The binder, a nanobody (VHH), covers a largely greasy patch on the minor capsid protein from Rogunavirus, in a sequence that may be only one domain of that protein. Exposed strands supply most of the nonpolar surface, and neighbouring loops add polar and charged spots around it. Every structure here, and every verdict on binding, is computed; nothing has been measured at the bench.

Target sequence: MITATCVMTNGSFTLLNEYEFKLDPINDQVEIVSDDGFAWKLHNEFDGYYGCNDAKGKHVSFLVYE
Starting nanobody: QVQLVESGGGLVQTGDSLRLSCAASGRLSNVIILGWFRQAPGKERELVAAIVVDTDETYYADFAKGRFTISRDNAKNMLYLRMSSLKPEDTAVYYCAAFLRQIIGGLILLSEYWGQGTQVTVSS

Backbone model:
């Protein structure tokens, strides 16, 4: 389990809260659970950043750090 | 590497408005989030409002929505919090904070810098 901090949100995640990533070993992807309990698939975007766009094009982003 | 100095706190009455200021200096290029936090006696520090630097998108705690406005002046390296309709429960020390993404020796770090705080007291 890897811990990441939310650094950009569409409202489904709380800014600056920590979330736990689950690696998807089959697809080399990261899973995270939103505040309302839905699983999201994220990809690495830039050194340490993981994120995706929601269906409306709003971006969510998380920073993995030491 | 970042210094933050808050000002503008004081004693006010219920219903008053107050503007807090935060002067930022130092190496600001890695700042990803600027924010205001507060801590009342016996309580944990809590987020009031924040700005994501890359997008200028703002976020507010539920208690702050509709009453508080965060803004910044990049030319002067200032962060502001305008508070209106103040209530006794807003009494707290208010802190300016900067969150930085840094890469040092190949490690990604999230660094936090905090001001000294400014007291806001709202009387009945």
């Amino acid at each position: 389990m890897i811990t990441a901090t939310c650094v950009m949100t569409n409202g489904s995640f709380t800014l600056l809260n920590e979330y736990e990533f689950k690696l998807d070993p089959i697809n080399d992807q990261v899973e995270i659970v939103s505040d309302d309990g839905f699983a999201w698939k994220l990809h690495n975007e830039f050194d340490g950043y993981y994120g995706c766009n929601d269906a409306k094009g709003k971006h969510v982003s998380f920073l993995v750090y030491e | 590497q970042v210094q933050l100095v808050e000002s503008g706190g004081g004693l006010v009455q219920t219903g008053d408005s107050l503007r807090l200021s935060c002067a930022a200096s130092g190496r600001l290029s890695n700042v990803i989030i600027l924010g205001w936090f507060r801590q009342a006696p016996g309580k944990e520090r809590e987020l009031v409002a924040a700005i994501v630097v890359d997008t200028d998108e703002t976020y507010y705690a539920d208690f702050a929505k509709g009453r508080f406005t965060i803004s910044r002046d990049n030319a002067k390296n200032m962060l502001y919090l305008r508070m209106s309709s103040l209530k006794p429960e807003d009494t707290a020390v208010y802190y300016c904070a900067a969150f930085l993404r840094q890469i040092i020796g190949g490690l990604i770090l999230l660094s936090e810098y905090w001001g000294q705080g400014t007291q806001v007291t709202v009387s009945s």

On the target, V7, L16, Y49 and L63 lie in strands, while T9, L15, D47, Y65 and E66 lie in loops. The binder's CDR1 places I32 against V7, and I33 against V7, L15 and L16. Framework residue F37 and CDR3 residue F99 also meet L16. In CDR2, Y59 touches T9 and L15 and hydrogen-bonds to the backbone of T9. The rest of CDR3 spans the other side: R101 at D47, Y49 and L63, L107 at E66, I108 at D47, L63 and Y65, and L110 at T5, L63 and Y65. The starting design is the first parent; a mutant replaces it only if it ranks higher.

I108 sits in CDR3, its side chain against the target's D47, L63 and Y65. What does the substitution I108V do?

Prediction: The mutant is a poorer predicted binder, so the parent stays. I108 also pairs backbone to backbone with E66, but the model gives no dependable placement for V108. Valine is one carbon smaller, which may leave the greasy contact with L63 thinner.

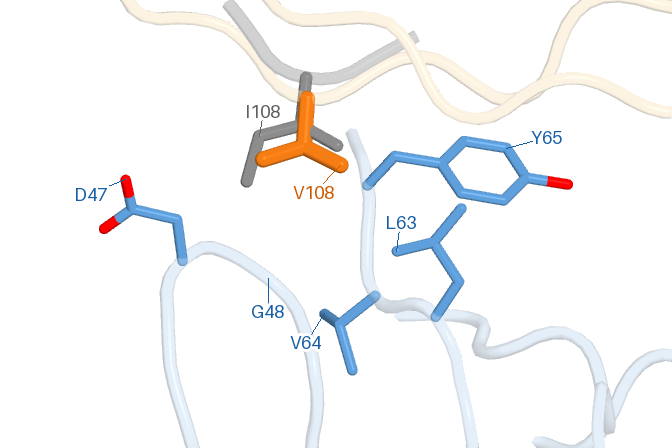
Close-up of I108V, with the old side chain gray, the new one orange and target residues including D47, L63 and Y65 blue. Each close-up shows one of several predicted models, with close polar atoms joined by dashes; the discussion ignores those that don't recur across predictions.

V52, in CDR2, lies near the target's V7, M8 and L15. What if it is trimmed by V52A?

Prediction: This mutant ranks lower than the parent and is set aside. V52 makes only glancing contact with those three residues, and A52 has no lasting contact at all. The likely cost is a little nonpolar surface.

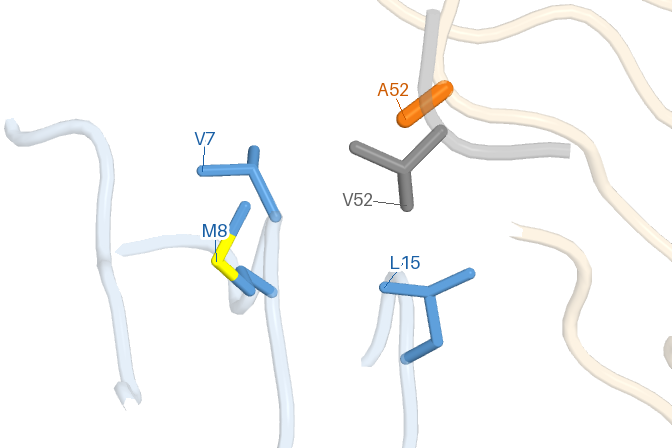
Close-up of V52A beside the target's V7, M8 and L15.

L110, late in CDR3, rests on the target's T5, L63 and Y65. Does the substitution L110W help or hurt?

Prediction: Predicted affinity is higher, and W110 is carried forward in the new parent. The tryptophan keeps all three of leucine's contacts and adds V7 and L16, probably because its larger aromatic ring covers more of the greasy surface.

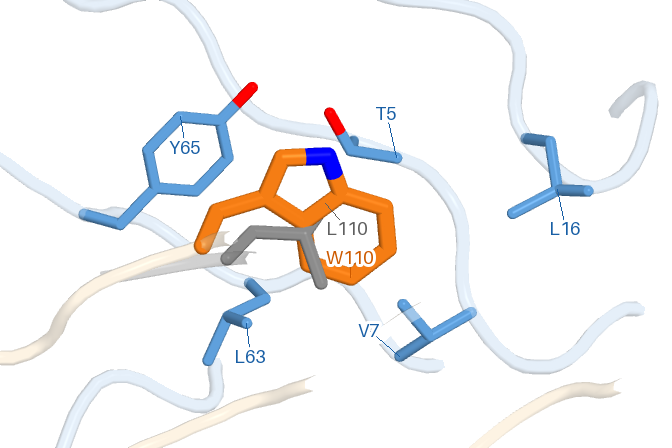
Close-up of L110W with the target's T5, V7, L16, L63 and Y65.

I32 in CDR1 faces the target's V7. How does the complex respond to I32V?

Prediction: The substitution is predicted to destabilize the complex strongly, and the parent is kept. I32 packs against V7, whereas V32 has no pose that can be trusted, so its contacts cannot be read. The lost carbon may weaken a nonpolar contact, though that alone hardly accounts for so large a drop.

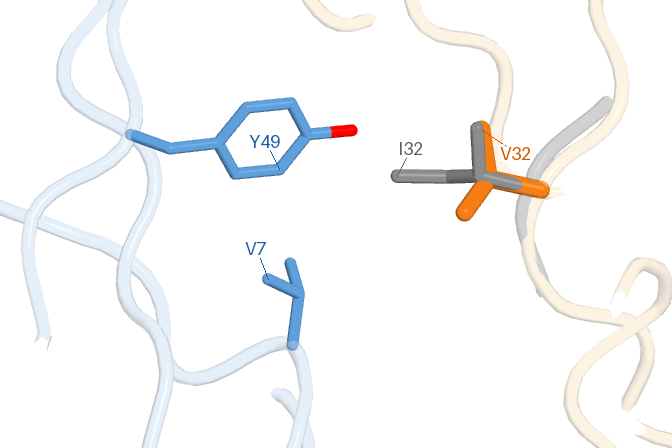
Close-up of I32V, laid onto the earlier design's pose, with the target's V7 and Y49.

Two substitutions arrive together: Y59F in CDR2, near the target's T9 and L15, and F99Y in CDR3, near L16. One removes a hydroxyl and the other adds one. What is the net effect?

Prediction: The double mutant is a far poorer predicted binder, and neither change is kept. Y59 hydrogen-bonds to the backbone of T9, which phenylalanine's side chain cannot do, while Y99 brings a polar group towards greasy L16. Neither new residue is placed reliably, and the pair cannot be split into separate effects.

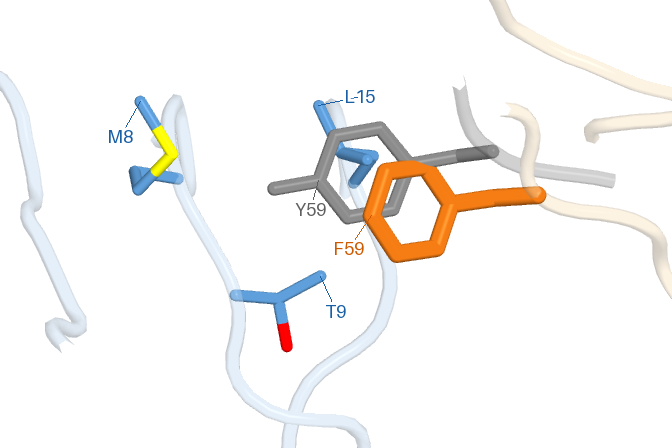
Close-up of Y59F with the target's M8, T9 and L15.

Next come two CDR3 substitutions, I103V near the target's D47 and L109Y near Y65 and E66. Where does this mutant rank?

Prediction: It ranks higher than the parent, so V103 and Y109 join W110. I103 packs on D47, and V103 has no steady contact there. L109 only grazes Y65 and E66, while Y109 settles firmly against E66. The tyrosine's larger surface may compensate for the lost contact, but the two changes are not tested apart.

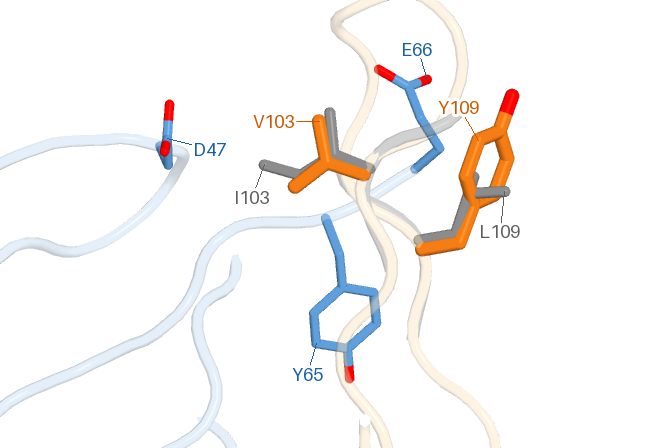
Close-up of I103V and L109Y with the target's D47, Y65 and E66.

With V103, Y109 and W110 in the parent, I32V is tried again opposite the target's V7. Does the new background alter the answer?

Prediction: No; predicted affinity is again much lower, and I32 stays. The parent's isoleucine packs on V7, and the valine once more lacks a dependable pose. The repeat suggests that the CDR3 changes do not relieve the need for isoleucine's extra bulk.

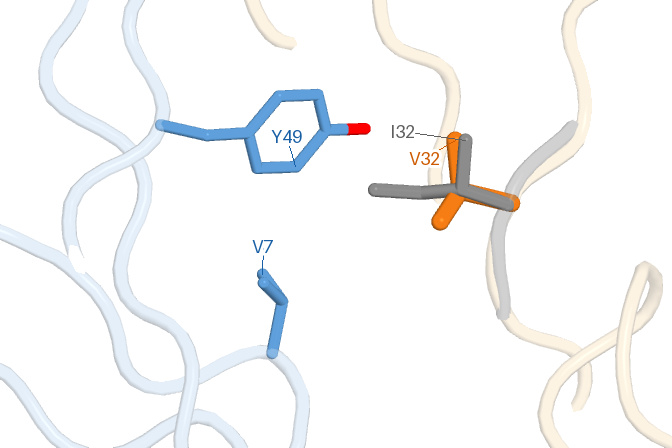
Close-up of I32V in the newer parent, laid onto the earlier design's pose, with the target's V7 and Y49.

In CDR3, F99I changes the residue facing the target's L16, and R101M changes the one beside D47, Y49 and L63. What happens when both are made?

Prediction: The mutant ranks far lower, and the parent is unchanged. In this parent R101 forms a salt bridge with D47 as well as a hydrogen bond to its backbone, and it packs on Y49 and L63. Methionine has no charge to offer D47, a plausible part of the loss. Neither new side chain is modelled with confidence, so the share due to F99I is unknown.

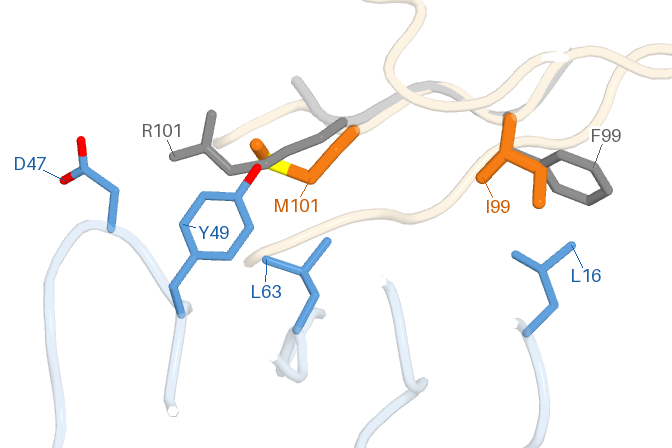
Close-up of F99I and R101M, laid onto the earlier design's pose, with the target's L16, D47, Y49 and L63.

I33L in CDR1, facing the target's V7, L15 and L16, is paired with Y59W in CDR2, near T9 and L15. Both new residues are still large and mostly nonpolar. Is that enough?

Prediction: It is not: the pair is predicted to destabilize the complex severely, and it is dropped. I33 and Y59 hold well-defined contacts in the parent, but L33 and W59 have no trustworthy positions. Side-chain shape may matter here as well as greasiness, though the result belongs to the pair.

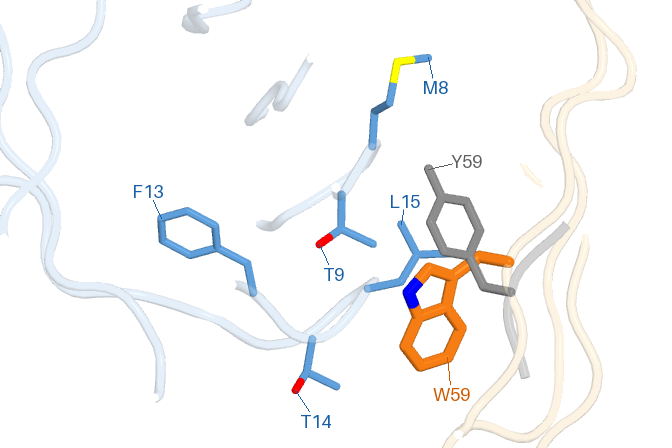
Close-up of Y59W with the target's M8, T9, F13, T14 and L15.

R101M returns, now with F99Y, so an aromatic ring remains opposite the target's L16. How does this combination fare?

Prediction: It is a far poorer predicted binder than the parent, which stays in place. The arginine's charge opposite D47 is gone again, which fits the loss. Y99 and M101 both lack a reliable pose, and the effect of the added hydroxyl cannot be separated out.

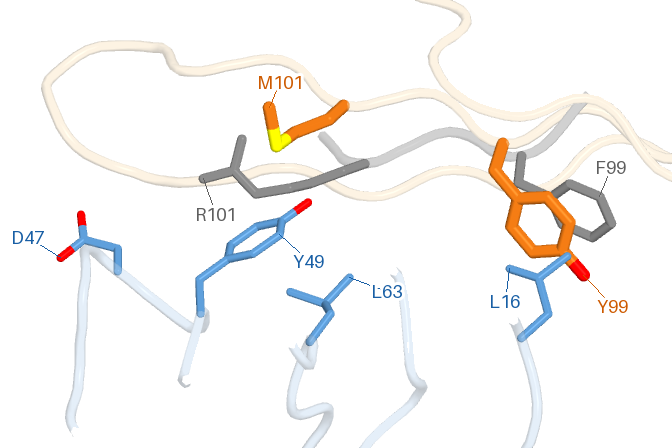
Close-up of F99Y and R101M with the target's L16, D47, Y49 and L63.

Now R101 is changed alone, by R101T, beside the target's D47, Y49 and L63. What does a short, polar, uncharged side chain do?

Prediction: The mutant ranks lower, and arginine is retained. Both the salt bridge and the hydrogen bond to D47 disappear, and T101 only skims Y49 and L63. Threonine is probably too small, and lacks the positive charge, to replace what arginine does.

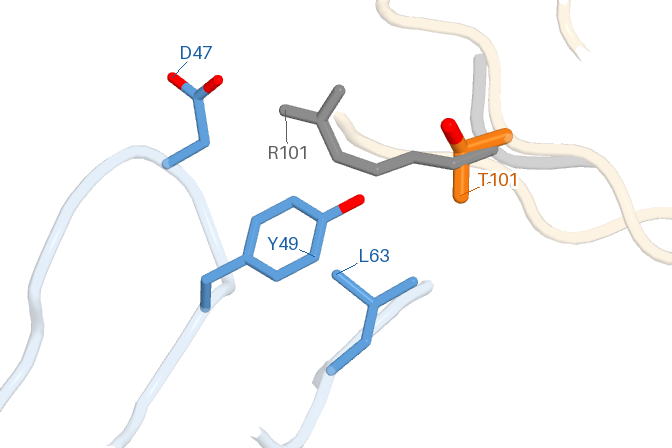
Close-up of R101T with the target's D47, Y49 and L63.

T58 lies in CDR2, next to Y59, and has no steady contact with the target. Can T58P matter?

Prediction: It can: the mutant is a better predicted binder, and P58 enters the parent. The proline touches nothing on the target either, but nearby V52 now packs on L15 and Y59 gains T14, while Y59 loses its hydrogen bond to the backbone of T9. Proline restricts the backbone, so an indirect effect on the loop is a reasonable guess.

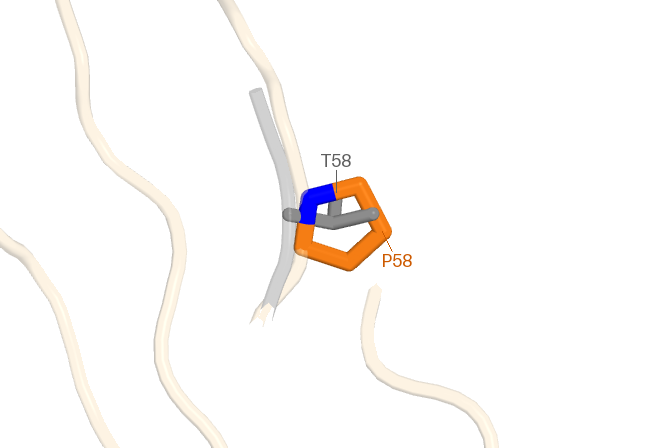
Close-up of T58P, with no target residue close enough to be drawn.

Y109F removes only the hydroxyl of the CDR3 tyrosine that faces the target's E66. Is that hydroxyl important?

Prediction: Apparently not, as the mutant ranks level with the parent, which keeps Y109. F109 still packs on E66, so the ring seems to do most of the work. The binder's E57 loses its salt bridge with the target's K58, yet the ranking hardly moves.

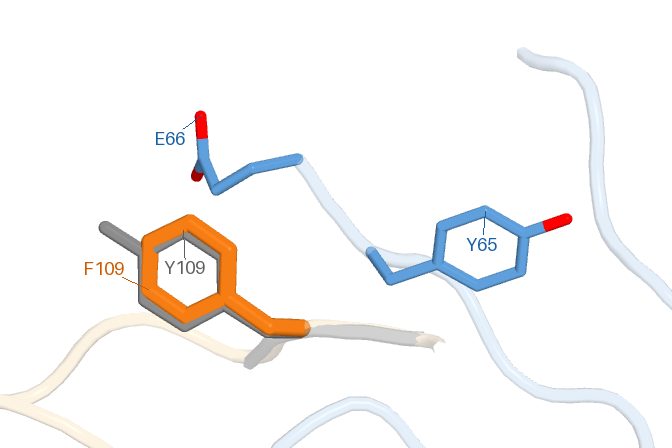
Close-up of Y109F with the target's Y65 and E66.

Two CDR3 substitutions are combined: R101I, by the target's D47, Y49 and L63, and L107Y, by E66. What follows?

Prediction: Predicted affinity is lower, and neither change is kept. I101 retains only Y49, losing L63 and both interactions with D47, while Y107 packs on E66 just as L107 does. The missing charge at 101 is the likelier cause, although L107Y is not tested by itself.

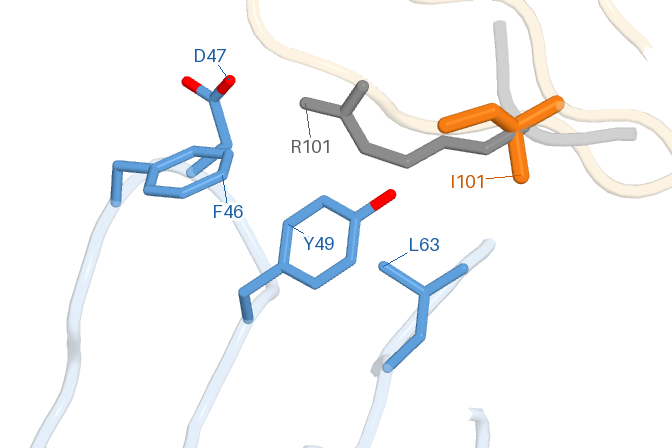
Close-up of R101I with the target's F46, D47, Y49 and L63.

I33A shrinks the CDR1 residue facing the target's V7, L15 and L16, while R101F puts an aromatic ring beside D47, Y49 and L63. How does this pair rank?

Prediction: It ranks far lower than the parent, which is retained. Alanine gives up most of the isoleucine's nonpolar surface, and phenylalanine gives up the arginine's charge. With no dependable pose for either, the contacts cannot show which matters more.

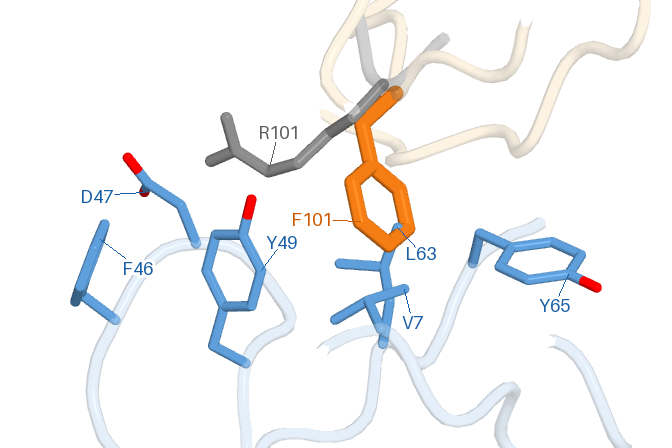
Close-up of R101F, laid onto the earlier design's pose, with the target's V7, D47, Y49, L63 and other nearby residues.

I32S puts a small polar residue opposite the target's V7. What does the complex make of it?

Prediction: The substitution is predicted to destabilize the complex greatly, so I32 remains. Serine offers little nonpolar surface to V7, which plausibly explains the loss, but its own pose is too uncertain to confirm this.

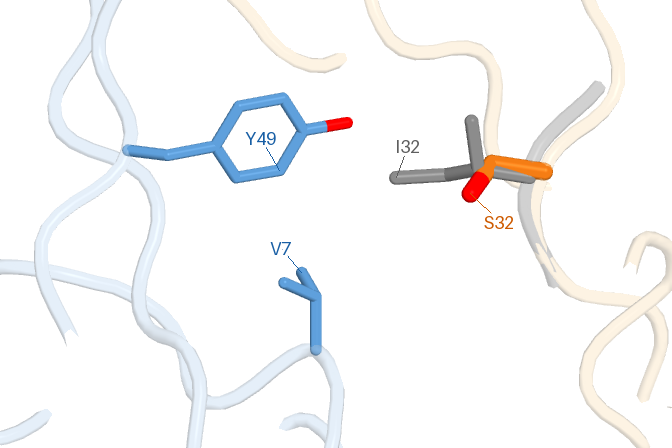
Close-up of I32S, laid onto the earlier design's pose, with the target's V7 and Y49.

R101Y, made alone, places a large aromatic residue with a hydroxyl beside the target's D47, Y49 and L63. Can it stand in for arginine?

Prediction: Not fully; the mutant is a poorer predicted binder, and the parent holds. Y101 still packs on Y49 and L63, but both the salt bridge and the hydrogen bond to D47 are gone. Packing survives and the ranking still falls, which points to the positive charge opposite acidic D47.

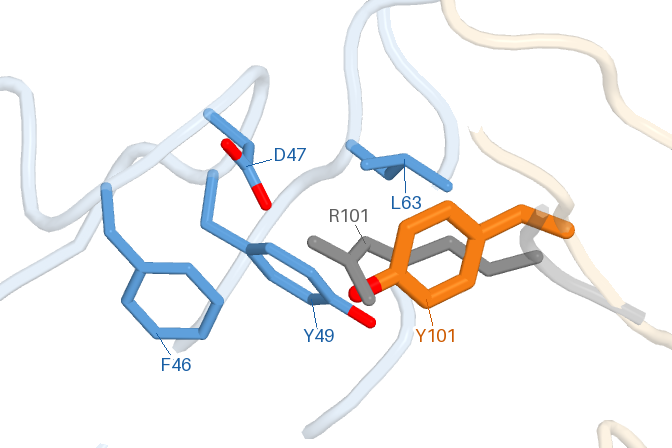
Close-up of R101Y with the target's F46, D47, Y49 and L63.

I33F in CDR1 and V52Y in CDR2 enlarge two neighbours of the target's V7, L15 and L16. Does more bulk help?

Prediction: The double mutant ranks far lower and is discarded. F33 keeps all three of isoleucine's contacts, and Y52 trades packing on L15 for a hydrogen bond to the backbone of V7. Elsewhere, I32 loses V7 and Y59 loses T14. The added bulk may disturb these neighbours, but which substitution is responsible stays open.

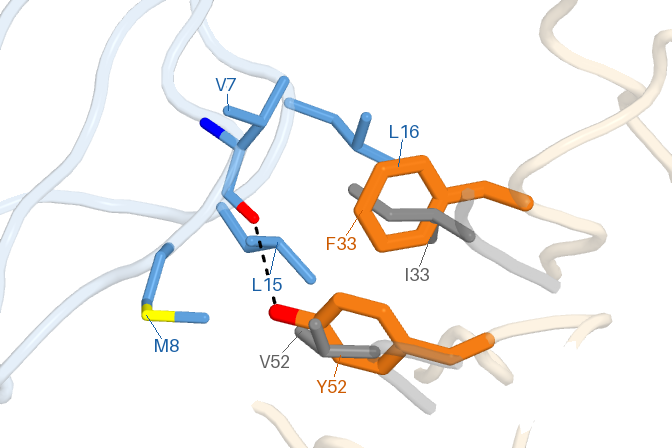
Close-up of I33F and V52Y with the target's V7, M8, L15 and L16.

Finally, W110L restores the original CDR3 leucine near the target's T5, L63 and Y65, in a parent that also carries P58, V103 and Y109. Is the tryptophan still needed?

Prediction: The ranking is essentially unchanged, and the parent keeps W110. L110 loses V7 and L16 but holds T5, L63 and Y65, while the binder's T55 gains M8. That new contact may offset part of the loss; either way, the tryptophan's benefit depends on its background.

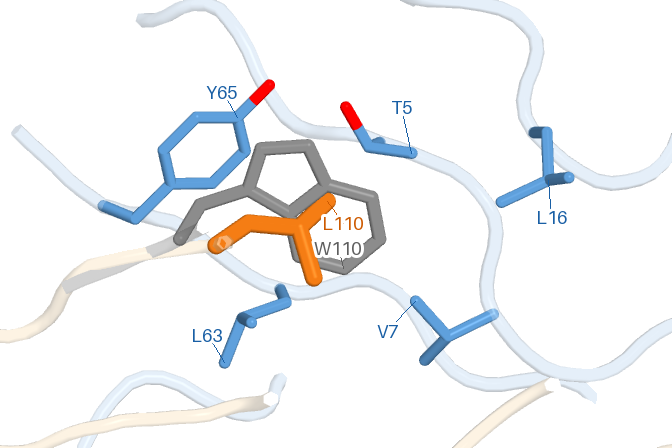
Close-up of W110L with the target's T5, V7, L16, L63 and Y65.

The best design overall is therefore the parent carrying T58P, I103V, L109Y and L110W, and it ranks far above the starting design in predicted binding.

Final nanobody: QVQLVESGGGLVQTGDSLRLSCAASGRLSNVIILGWFRQAPGKERELVAAIVVDTDEPYYADFAKGRFTISRDNAKNMLYLRMSSLKPEDTAVYYCAAFLRQVIGGLIYWSEYWGQGTQVTVSS

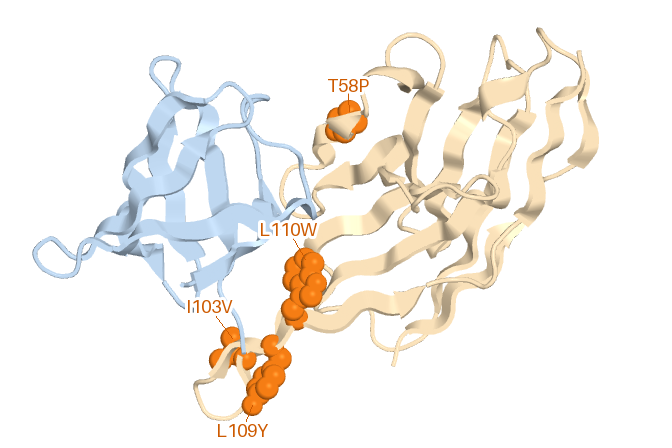
The whole final complex, with the target pale blue, the binder pale orange and the side chains that differ from the start shown as orange spheres.

What does this target want from a binder? The predictions favor a greasy CDR1 contact on V7, L15 and L16. I32 is the clearest case, since both valine and serine rank far lower there. I33 looks similar, but leucine, alanine and phenylalanine were each tried only alongside another change. At 101 they favor arginine, whose positive charge suits D47 while its length reaches Y49 and L63; threonine and tyrosine, each tested alone, both rank lower.

Around L63 and Y65, I108 is preferred to valine. A large nonpolar residue suits 110, with tryptophan and leucine about equal in the final background. At 109 an aromatic ring against E66 works with or without its hydroxyl. In CDR2, V52 is preferred to alanine, and P58 helps without touching the target. Y59 and F99 are best left alone for now, because their replacements were tested only in pairs that rank far lower.

The things to avoid are trimming the greasy CDR1 contacts, removing the charge opposite D47, and assuming that extra bulk or one more hydrogen bond must improve the fit.